# Designing a minibinder against a YdhG-like protein

The target is a bacterial YdhG-like domain-containing protein.

Target sequence: MKSNTTTVEAYLAELTPEQRSVIEPVRQTILQHLPAGFVESFAWGMLSYEVPLARFPDTYNQQPLSYVALAAQKKHYSLYLMCVAYDEPAVAWLQAQFRQAGKKFDMGKSCLRFRKLDDLPLAVVAEVIQRYSVDEYIGYYQAMRREG

Starting binder sequence: MTEEEKEFLRRMEFDLQDFLEMAIDQFIDMKENGEENAEEKLKELFKEFFKEDDEFSGLAKEFADFIVDNPDDAIENPDEFFEKVIEIYRKYKK

Co-folded model of the target and the binder:
Amino acid sequence: MKSNTTTVEAYLAELTPEQRSVIEPVRQTILQHLPAGFVESFAWGMLSYEVPLARFPDTYNQQPLSYVALAAQKKHYSLYLMCVAYDEPAVAWLQAQFRQAGKKFDMGKSCLRFRKLDDLPLAVVAEVIQRYSVDEYIGYYQAMRREG
Amino acid sequence: MTEEEKEFLRRMEFDLQDFLEMAIDQFIDMKENGEENAEEKLKELFKEFFKEDDEFSGLAKEFADFIVDNPDDAIENPDEFFEKVIEIYRKYKK
């Protein structure tokens, strides 16, 4: 189902009322704090926040550089924080903020998983989304590619 | 593997790990929803990510086959399963 939709609007329309009550506040937090130059799109079956190819085309296989992604899954919600996934101090800070808020920190490499809106401290998410300007993130990506 | 291939793989590591996590998460979701074509859709995601890059065609196939062949493991222990997939990448990178 999720991989069959092609637009943000179609995806949002397919959400159940419960899923919308979680996705919409998180999406609004992203939109309110997303630095200028990142754009909302639909990619990989999820809401995607990315650097447009017109701005930075020098990516692997011409895929727009991804900053954040958000999806409703069957048993949880996934917030992909590519913006800081390889920034160890930022991840440590994020974990500490979840601990201070009394929330379970359930994060893989980039995917922060949660079951209900209250699991997610939105102010903390807002801060992490503001971590890099578009230019800083492009520079960070380019530096990681050169090292690698 | 040549030094150019090693350098290219290092450059890709940032993109590939995030993609693998997203792909596995989506595959698990499709299987839990009973989608009959979950395996085909996973293979299409890999084709889209790796298309026009023959150097990684063997790696993409190995990832897709491993994920498709181990659906119960992916469902029961998704974090542990993701680490197994990353181990495949690291072996290929060597």
């Amino acid at each position: 189902m999720k991989s069959n939709t092609t637009t943000v609007e179609a995806y949002l329309a397919e959400l159940t009322p419960e899923q919308r009550s979680v996705i919409e506040p998180v999406r609004q937090t992203i939109l309110q704090h997303l630095p200028a130059g990142f754009v909302e799109s639909f990619a990989w079956g999820m809401l995607s926040y990315e650097v447009p190819l017109a701005r930075f085309p020098d990516t692997y296989n011409q895929q727009p550089l991804s900053y954040v992604a958000l999806a409703a899954q069957k048993k949880h919600y996934s917030l992909y924080l590519m913006c800081v996934a390889y920034d160890e101090p930022a991840v440590a800070w994020l974990q500490a903020q979840f601990r201070q808020a009394g929330k379970k920190f359930d994060m893989g490499k980039s995917c922060l998983r949660f079951r209900k809106l209250d699991d997610l401290p939105l102010a903390v998410v807002a801060e992490v989304i503001q971590r890099y300007s578009v230019d800083e993130y492009i520079g960070y990506y380019q530096a990681m590619r050169r090292e690698g | 593997m040549t030094e150019e291939e090693k350098e290219f793989l290092r450059r890709m590591e940032f993109d590939l790990q995030d993609f693998l996590e997203m792909a596995i998460d989506q595959f698990i979701d499709m299987k839990e929803n009973g989608e009959e074509n979950a395996e085909e859709k996973l293979k299409e995601l890999f084709k889209e990510f790796f298309k026009e890059d023959d150097e990684f065609s063997g790696l993409a196939k190995e990832f897709a086959d491993f994920i498709v062949d181990n659906p119960d493991d992916a469902i029961e222990n998704p974090d542990e399963f993701f680490e197994k997939v990353i181990e495949i990448y690291r072996k290929y990178k060597k």

Every structure and binding outcome described here is a computed prediction rather than a measurement.

## Round 1

What do E48Y and F82E do to the starting binder, our first parent? Together they are predicted to be harmful. In the parent, E48 in helix 2 rests against target W44, and F82 in helix 5 against target K109. An aromatic ring beside tryptophan and an acid beside lysine sound reasonable, but the variant cannot be placed reliably on the target, so the cause stays unclear. Only an improved variant replaces the parent, and both edits are dropped.

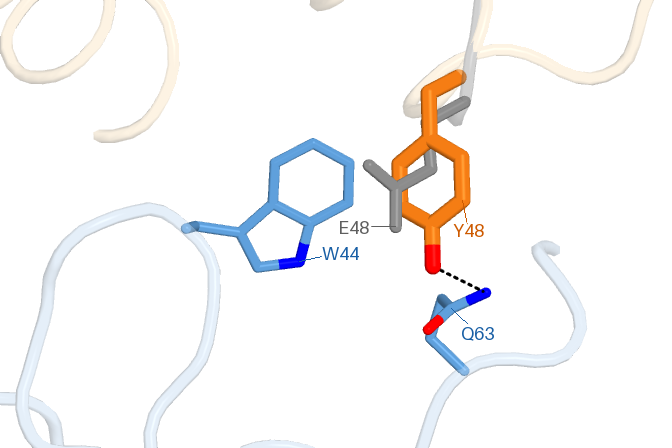
E48Y near target W44 and Q63, with the old side chain in gray, the new one in orange and target residues in blue. These views use one predicted model apiece and draw its polar contacts as dashes; the discussion ignores those that don't recur across predictions.

## Round 2

How do two arginines in helix 1, E21R and N33R, fare? The variant underperforms in silico and is set aside. Binder E21 hydrogen-bonds to the backbone of target K109, S110 and C111, while binder N33 lies against target K74. No dependable arrangement of the two proteins emerges after the edits. Backbone NH groups make a natural cradle for a carboxylate, and arginine would probably fit such a site poorly, though N33R may share the blame.

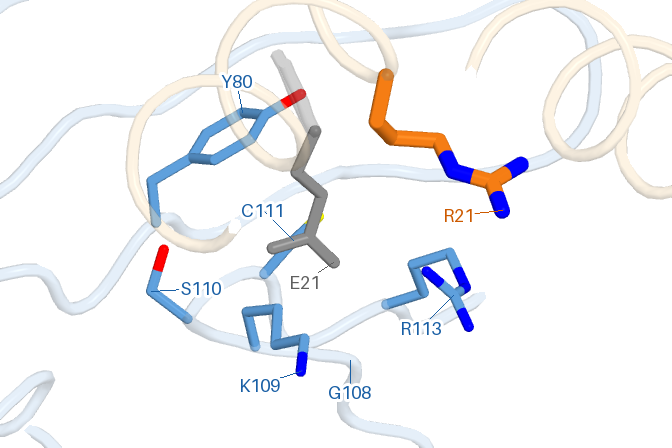
E21R beside target G108, K109, S110, C111 and R113.

## Round 3

Does the design gain or lose from F14I, F19V and K41L? It becomes a poorer predicted binder, so the parent stays. In the parent's helix 1, F14 meets target Y86, Y141 and M144, and F19 meets target W44. Binder K41, in helix 2, has no consistent partner. Replacing both rings with smaller, branched side chains may remove useful hydrophobic surface, though the new complex is too uncertain to show this.

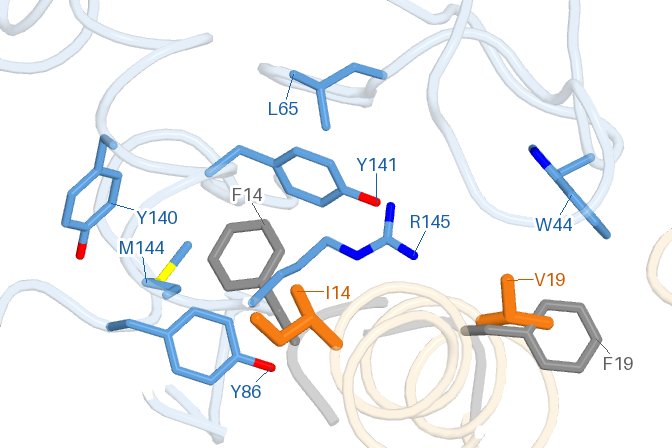
F14I and F19V with target W44, Y86, Y141 and M144.

## Round 4

What happens with D15I, D25R and D79W? The combination is predicted to be very harmful and is discarded. In helix 1, binder D15 hydrogen-bonds to target Y141, and binder D25 to target Q73, H76, S78 and Y80. Binder D79, in helix 5, only grazes target R113.

The variant has no trustworthy position on the target. Isoleucine cannot make a side-chain hydrogen bond, and arginine at position 25 would bring a long, positive side chain near target R113. Either could matter, as could the bulk of the new tryptophan.

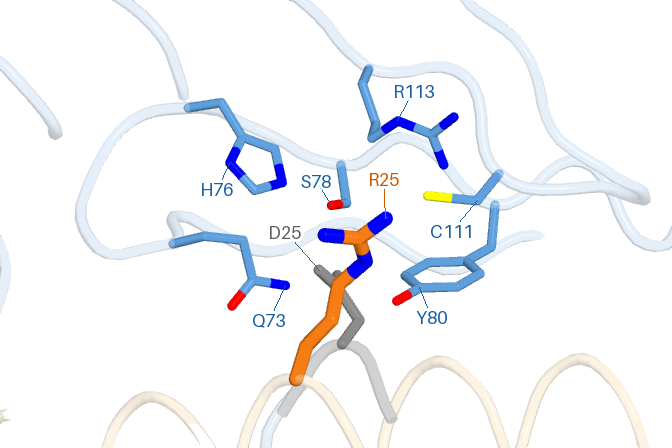
D25R among target Q73, H76, S78, Y80 and R113.

## Round 5

How does the parent respond to the aromatic edits E21F and F49W? The result is a poorer predicted binder, and neither edit is kept. Binder F49, in helix 2, normally sits against target W44 and Y60, but where the new rings would lie is unresolved. Phenylalanine cannot reproduce the hydrogen bonds from binder E21 to the target backbone, which suggests the same difficulty as in round 2. The larger ring at position 49 could also contribute.

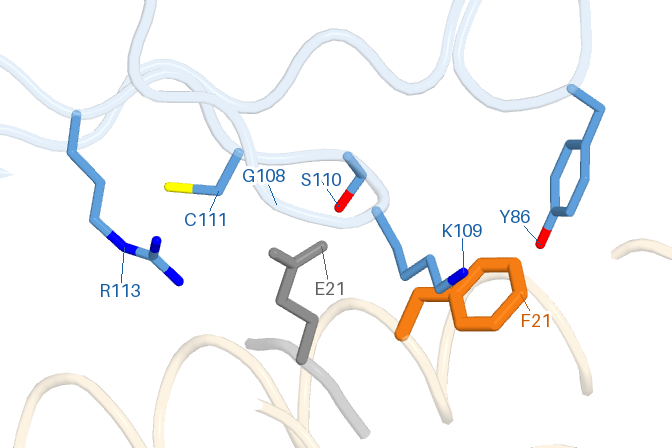
E21F next to target G108, K109, S110 and C111.

## Round 6

What comes of R10E, R11K and Q26E, all in helix 1? They are predicted to be harmful, leaving the parent unchanged. Binder R10 brushes target E147 and G148, and binder R11 lies along target R145. Binder Q26 touches target M46 and hydrogen-bonds to the backbone of target W44.

Without a reliable model of the new complex, we can only reason from chemistry. An acid at position 10 may repel target E147, and glutamate at position 26 lacks the amide NH2 that lets glutamine donate a hydrogen bond.

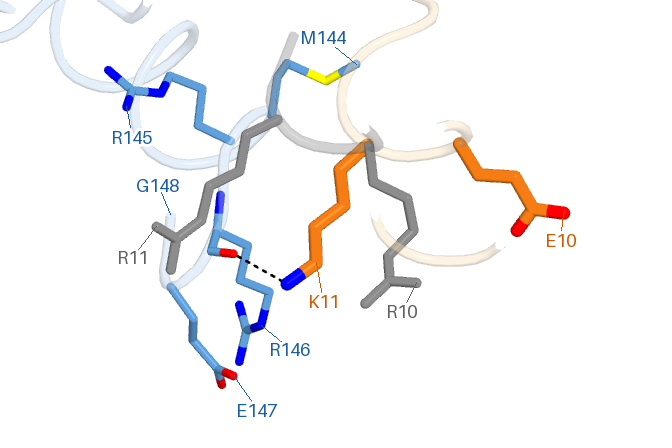
R10E and R11K near the target stretch from M144 to G148.

## Round 7

Where do M12H, E48K and E83D take the design? It outperforms the parent in silico by a wide margin and becomes the new parent, carrying all three edits forward.

Binder H12, in helix 1, rests on target Y60 as methionine did. Binder K48 keeps the contact with target W44 and also reaches target Q63. In helix 5, binder D83 loses the faint contact that glutamate had with target K109. Elsewhere, binder Q26 gains hydrogen bonds to target Q73 and the G45 backbone, and binder D29 to the backbone of target M1. Meanwhile, binder F14 leaves target Y141 and binder Q17 leaves target Y86.

Lysine's long, positively tipped chain suits a tryptophan neighbour, and helix 1 may be better seated. Because the edits arrive together, none can claim the improvement alone.

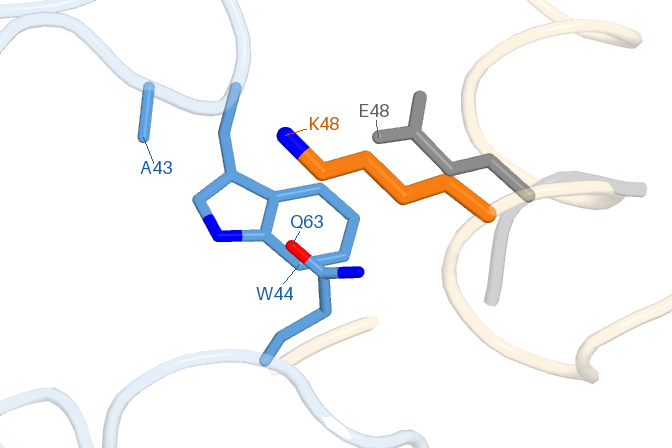
E48K beside target A43, W44 and Q63.

## Round 8

What do Q26E and N33Y do to this parent? They give a much poorer predicted binder and are dropped. Binder E26 still touches target M46 and bonds to target Q73, but the hydrogen bonds to the backbone of target W44 and G45 disappear. Binder Y33 stays against target K74 and adds a hydrogen bond to target Q19, while binder F8 loses target Y60.

Backbone carbonyls need a donor, which a charged glutamate cannot supply. This would fit round 6 too, although Q26E is not tested alone in either round.

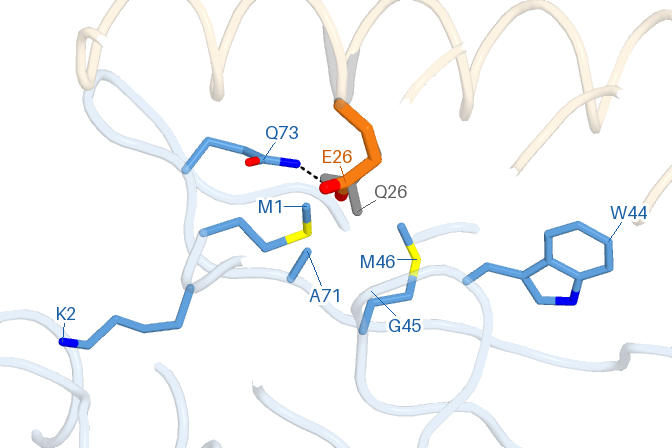
Q26E with target W44, G45, M46 and Q73.

## Round 9

How do H12V, M22Y and K48H compare with the residues they replace? They underperform badly in silico, and the parent stands. Binder M22, in helix 1, nestles among target W44, M46 and Y80, where a flexible methionine may fit more easily than a rigid tyrosine. The other edits alter the binder's partners for target Y60, W44 and Q63. The variant finds no convincing placement, so these effects cannot be separated.

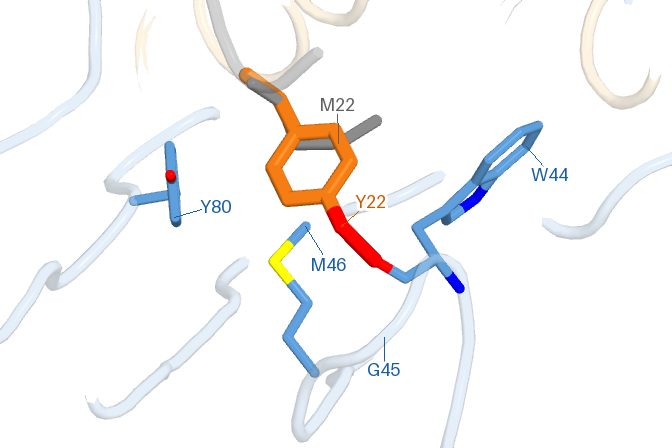
M22Y among target W44, G45, M46 and Y80.

## Round 10

What is the effect of pairing F14I with E21Y? The pair is predicted to be very harmful and is not retained. Binder I14 preserves the contacts with target Y86 and M144. Binder Y21 bonds to the backbone of target G108, but gives up glutamate's network with target K109, S110 and C111. Further along the helix, binder D25 loses its bonds to target Q73 and H76, and binder Q26 its bond to target G45.

Arginine, phenylalanine and tyrosine at position 21 have each appeared in a poorer predicted binder. Other edits accompany them all, but the pattern suggests that this target loop prefers a carboxylate.

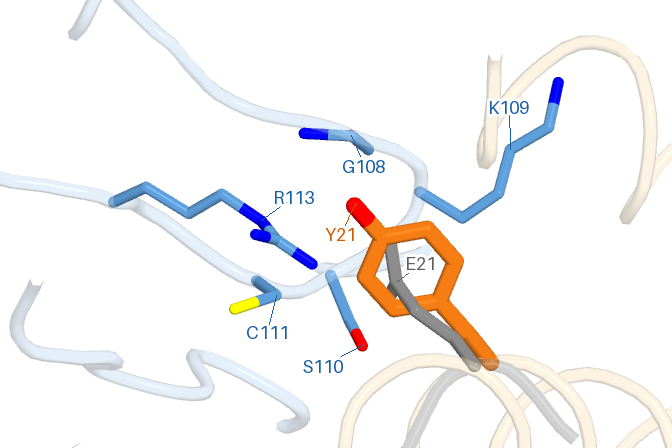
E21Y beside target G108, K109, S110 and C111.

## Round 11

Which way do D29P, K41H and K51L move the design? It becomes a far poorer predicted binder, so the edits go no further. Binder D29 hydrogen-bonds to the backbone of target M1 and K74, whereas P29 only skims target K74 and H76. Binder H41 has no lasting contact, and binder L51, in a loop, touches target Q62 as well as N61.

Binder D25 gains a salt bridge to target R113 but loses its bond to target Q73, and binder F8 and Q26 also shed contacts. Proline lacks a backbone NH and may distort helix 1, in addition to removing aspartate's bonds.

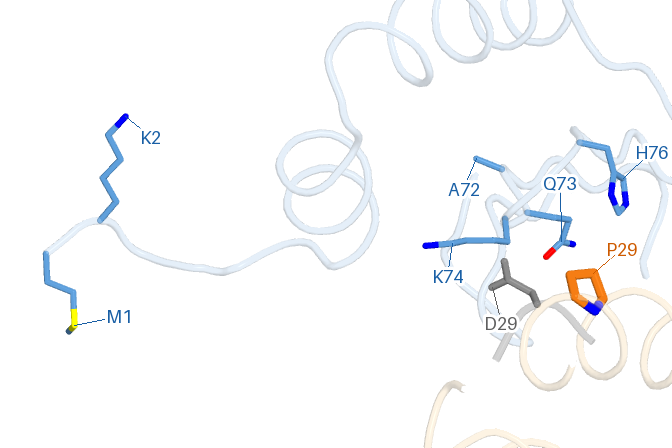
D29P near target M1, Q73, K74 and H76.

## Round 12

What follows from D18W, Q26S and D29T along helix 1? The variant strongly underperforms in silico and is rejected. Binder W18 trades aspartate's hydrogen bonds to target Y86 and S110 for contact with target W44 and M82. Binder S26 no longer holds the target, and binder T29 bonds to target Q73 in place of the M1 and K74 backbone. Binder F14 gains contacts with target M82, Y140 and Y141.

The lost backbone bonds at positions 26 and 29 could outweigh the added hydrophobic contact, or tryptophan could be too large. This round cannot distinguish the two.

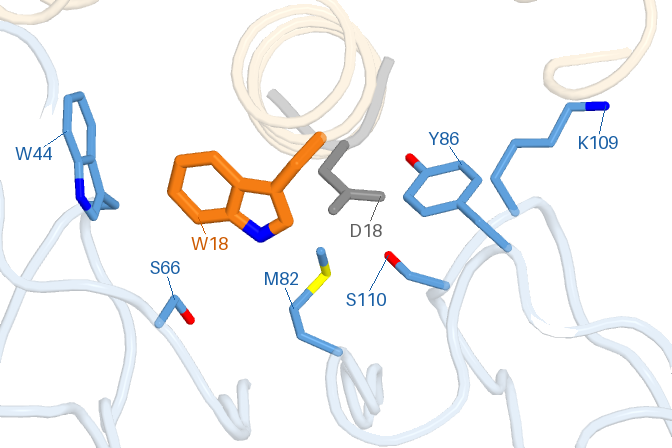
D18W with target W44, M82, Y86 and S110.

## Round 13

How does the binder do with E7Q, F49W and F82M? These edits are predicted to be very harmful, and the parent remains. Binder position 7 has no regular target partner before or after, and M82 loses a marginal contact with target K109. Binder W49 still lies against target W44 and Y60, now bonding to Y60 through its side chain instead of its backbone.

The local changes hardly explain so large a drop. However, binder F8 leaves target Y60, and binder D15 and D18 lose their bonds to target Y141 and Y86, respectively. The bigger ring may be nudging helix 1 out of place.

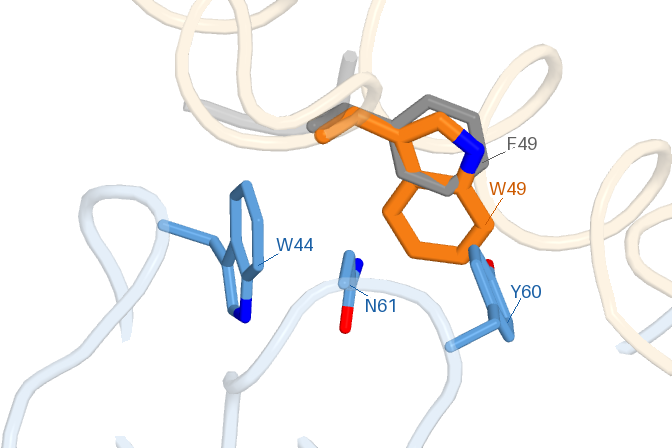
F49W beside target W44, Y60 and N61.

## Round 14

What do the neighbouring edits Q17E and D18F produce? They yield a better predicted binder, which becomes the parent. Binder F18 gives up the hydrogen bonds to target Y86 and S110 and settles against target M46, S66, Y80 and M82. Binder E17 now hydrogen-bonds to target Y86, which glutamine had scarcely reached. Binder F14 gains target M82 and Y141, although binder Q26 loses its hold on target G45 and M46.

The edits may complement each other, with phenylalanine covering a largely hydrophobic patch while glutamate takes over the bond to tyrosine. Unlike the variant in round 12, this one also retains binder Q26 and D29.

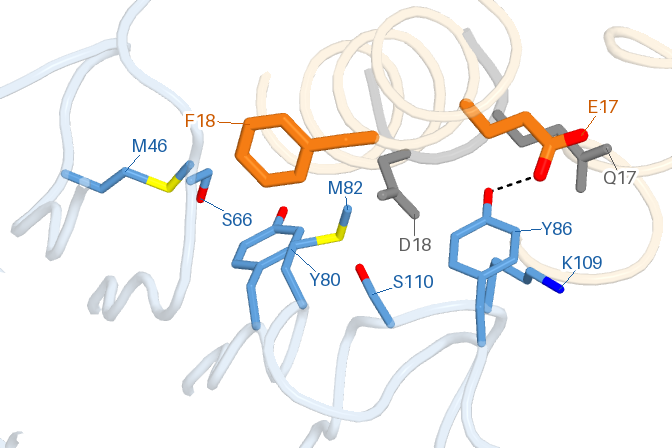
Q17E and D18F with target M46, S66, Y80, M82 and Y86.

## Round 15

What is the result of H12Q and D25M? They are predicted to be harmless but bring no clear gain, so the parent is kept. Binder Q12 stays on target Y60 and adds a hydrogen bond to target R145. Binder M25 rests against target R113, abandoning aspartate's bonds to target Q73, H76, S78 and Y80.

That polar network may be worth less than it looks, since burying a charge means stripping away its water. Alternatively, H12Q may offset the loss. Either way, losing aspartate's bonds seems insufficient to explain round 4.

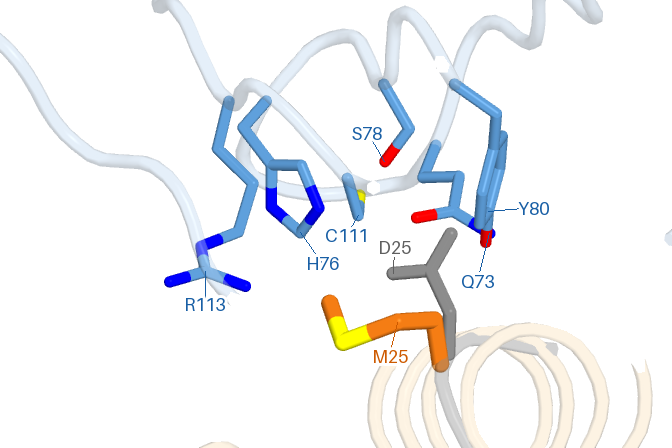
D25M among target Q73, H76, S78, Y80 and R113.

## The final design

The best design is the variant from round 14, which carries M12H, Q17E, D18F, E48K and E83D. It is a far better predicted binder than the start, and its interface is modelled with confidence.

Final binder sequence: MTEEEKEFLRRHEFDLEFFLEMAIDQFIDMKENGEENAEEKLKELFKKFFKEDDEFSGLAKEFADFIVDNPDDAIENPDEFFDKVIEIYRKYKK

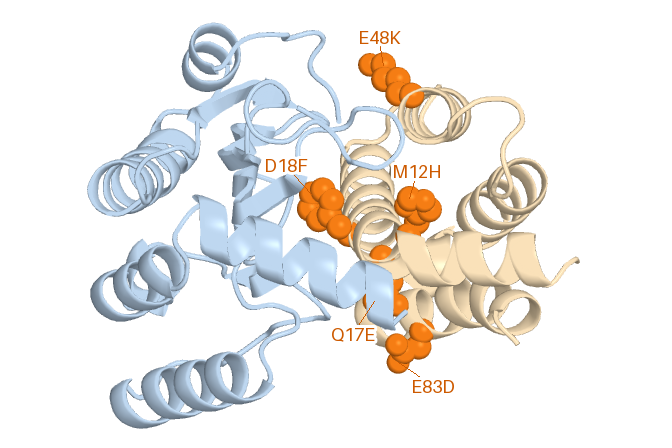
The final complex, with the target in pale blue, the binder in pale orange and side chains that differ from the start as orange spheres.

## What this target wants from a binder

The predictions favor an interface carried mainly by helix 1, with a hydrophobic centre. Binder F14 and F18 cover the target's methionines and tyrosines around M82, while binder F19 and the flexible M22 meet target W44. From helix 2, binder K48 and F49 also contact target W44, and F49 joins binder F8 and H12 around target Y60.

Around this centre, the predictions favor polar side chains that bond to the target backbone: glutamate at binder position 21 for target K109 to C111, glutamine at 26 for target W44, and aspartate at 29 for target M1 and K74. Acids at binder positions 15 and 17 pair with target Y141 and Y86. Position 25 appears more adaptable, accepting methionine alongside H12Q.

The predictions disfavor variants with arginine or an aromatic ring at binder position 21, glutamate or serine at 26, proline or threonine at 29, smaller branched residues at 14 and 19, tyrosine at 22 or tryptophan at 49. All of these occur alongside other edits, so each preference remains an inference.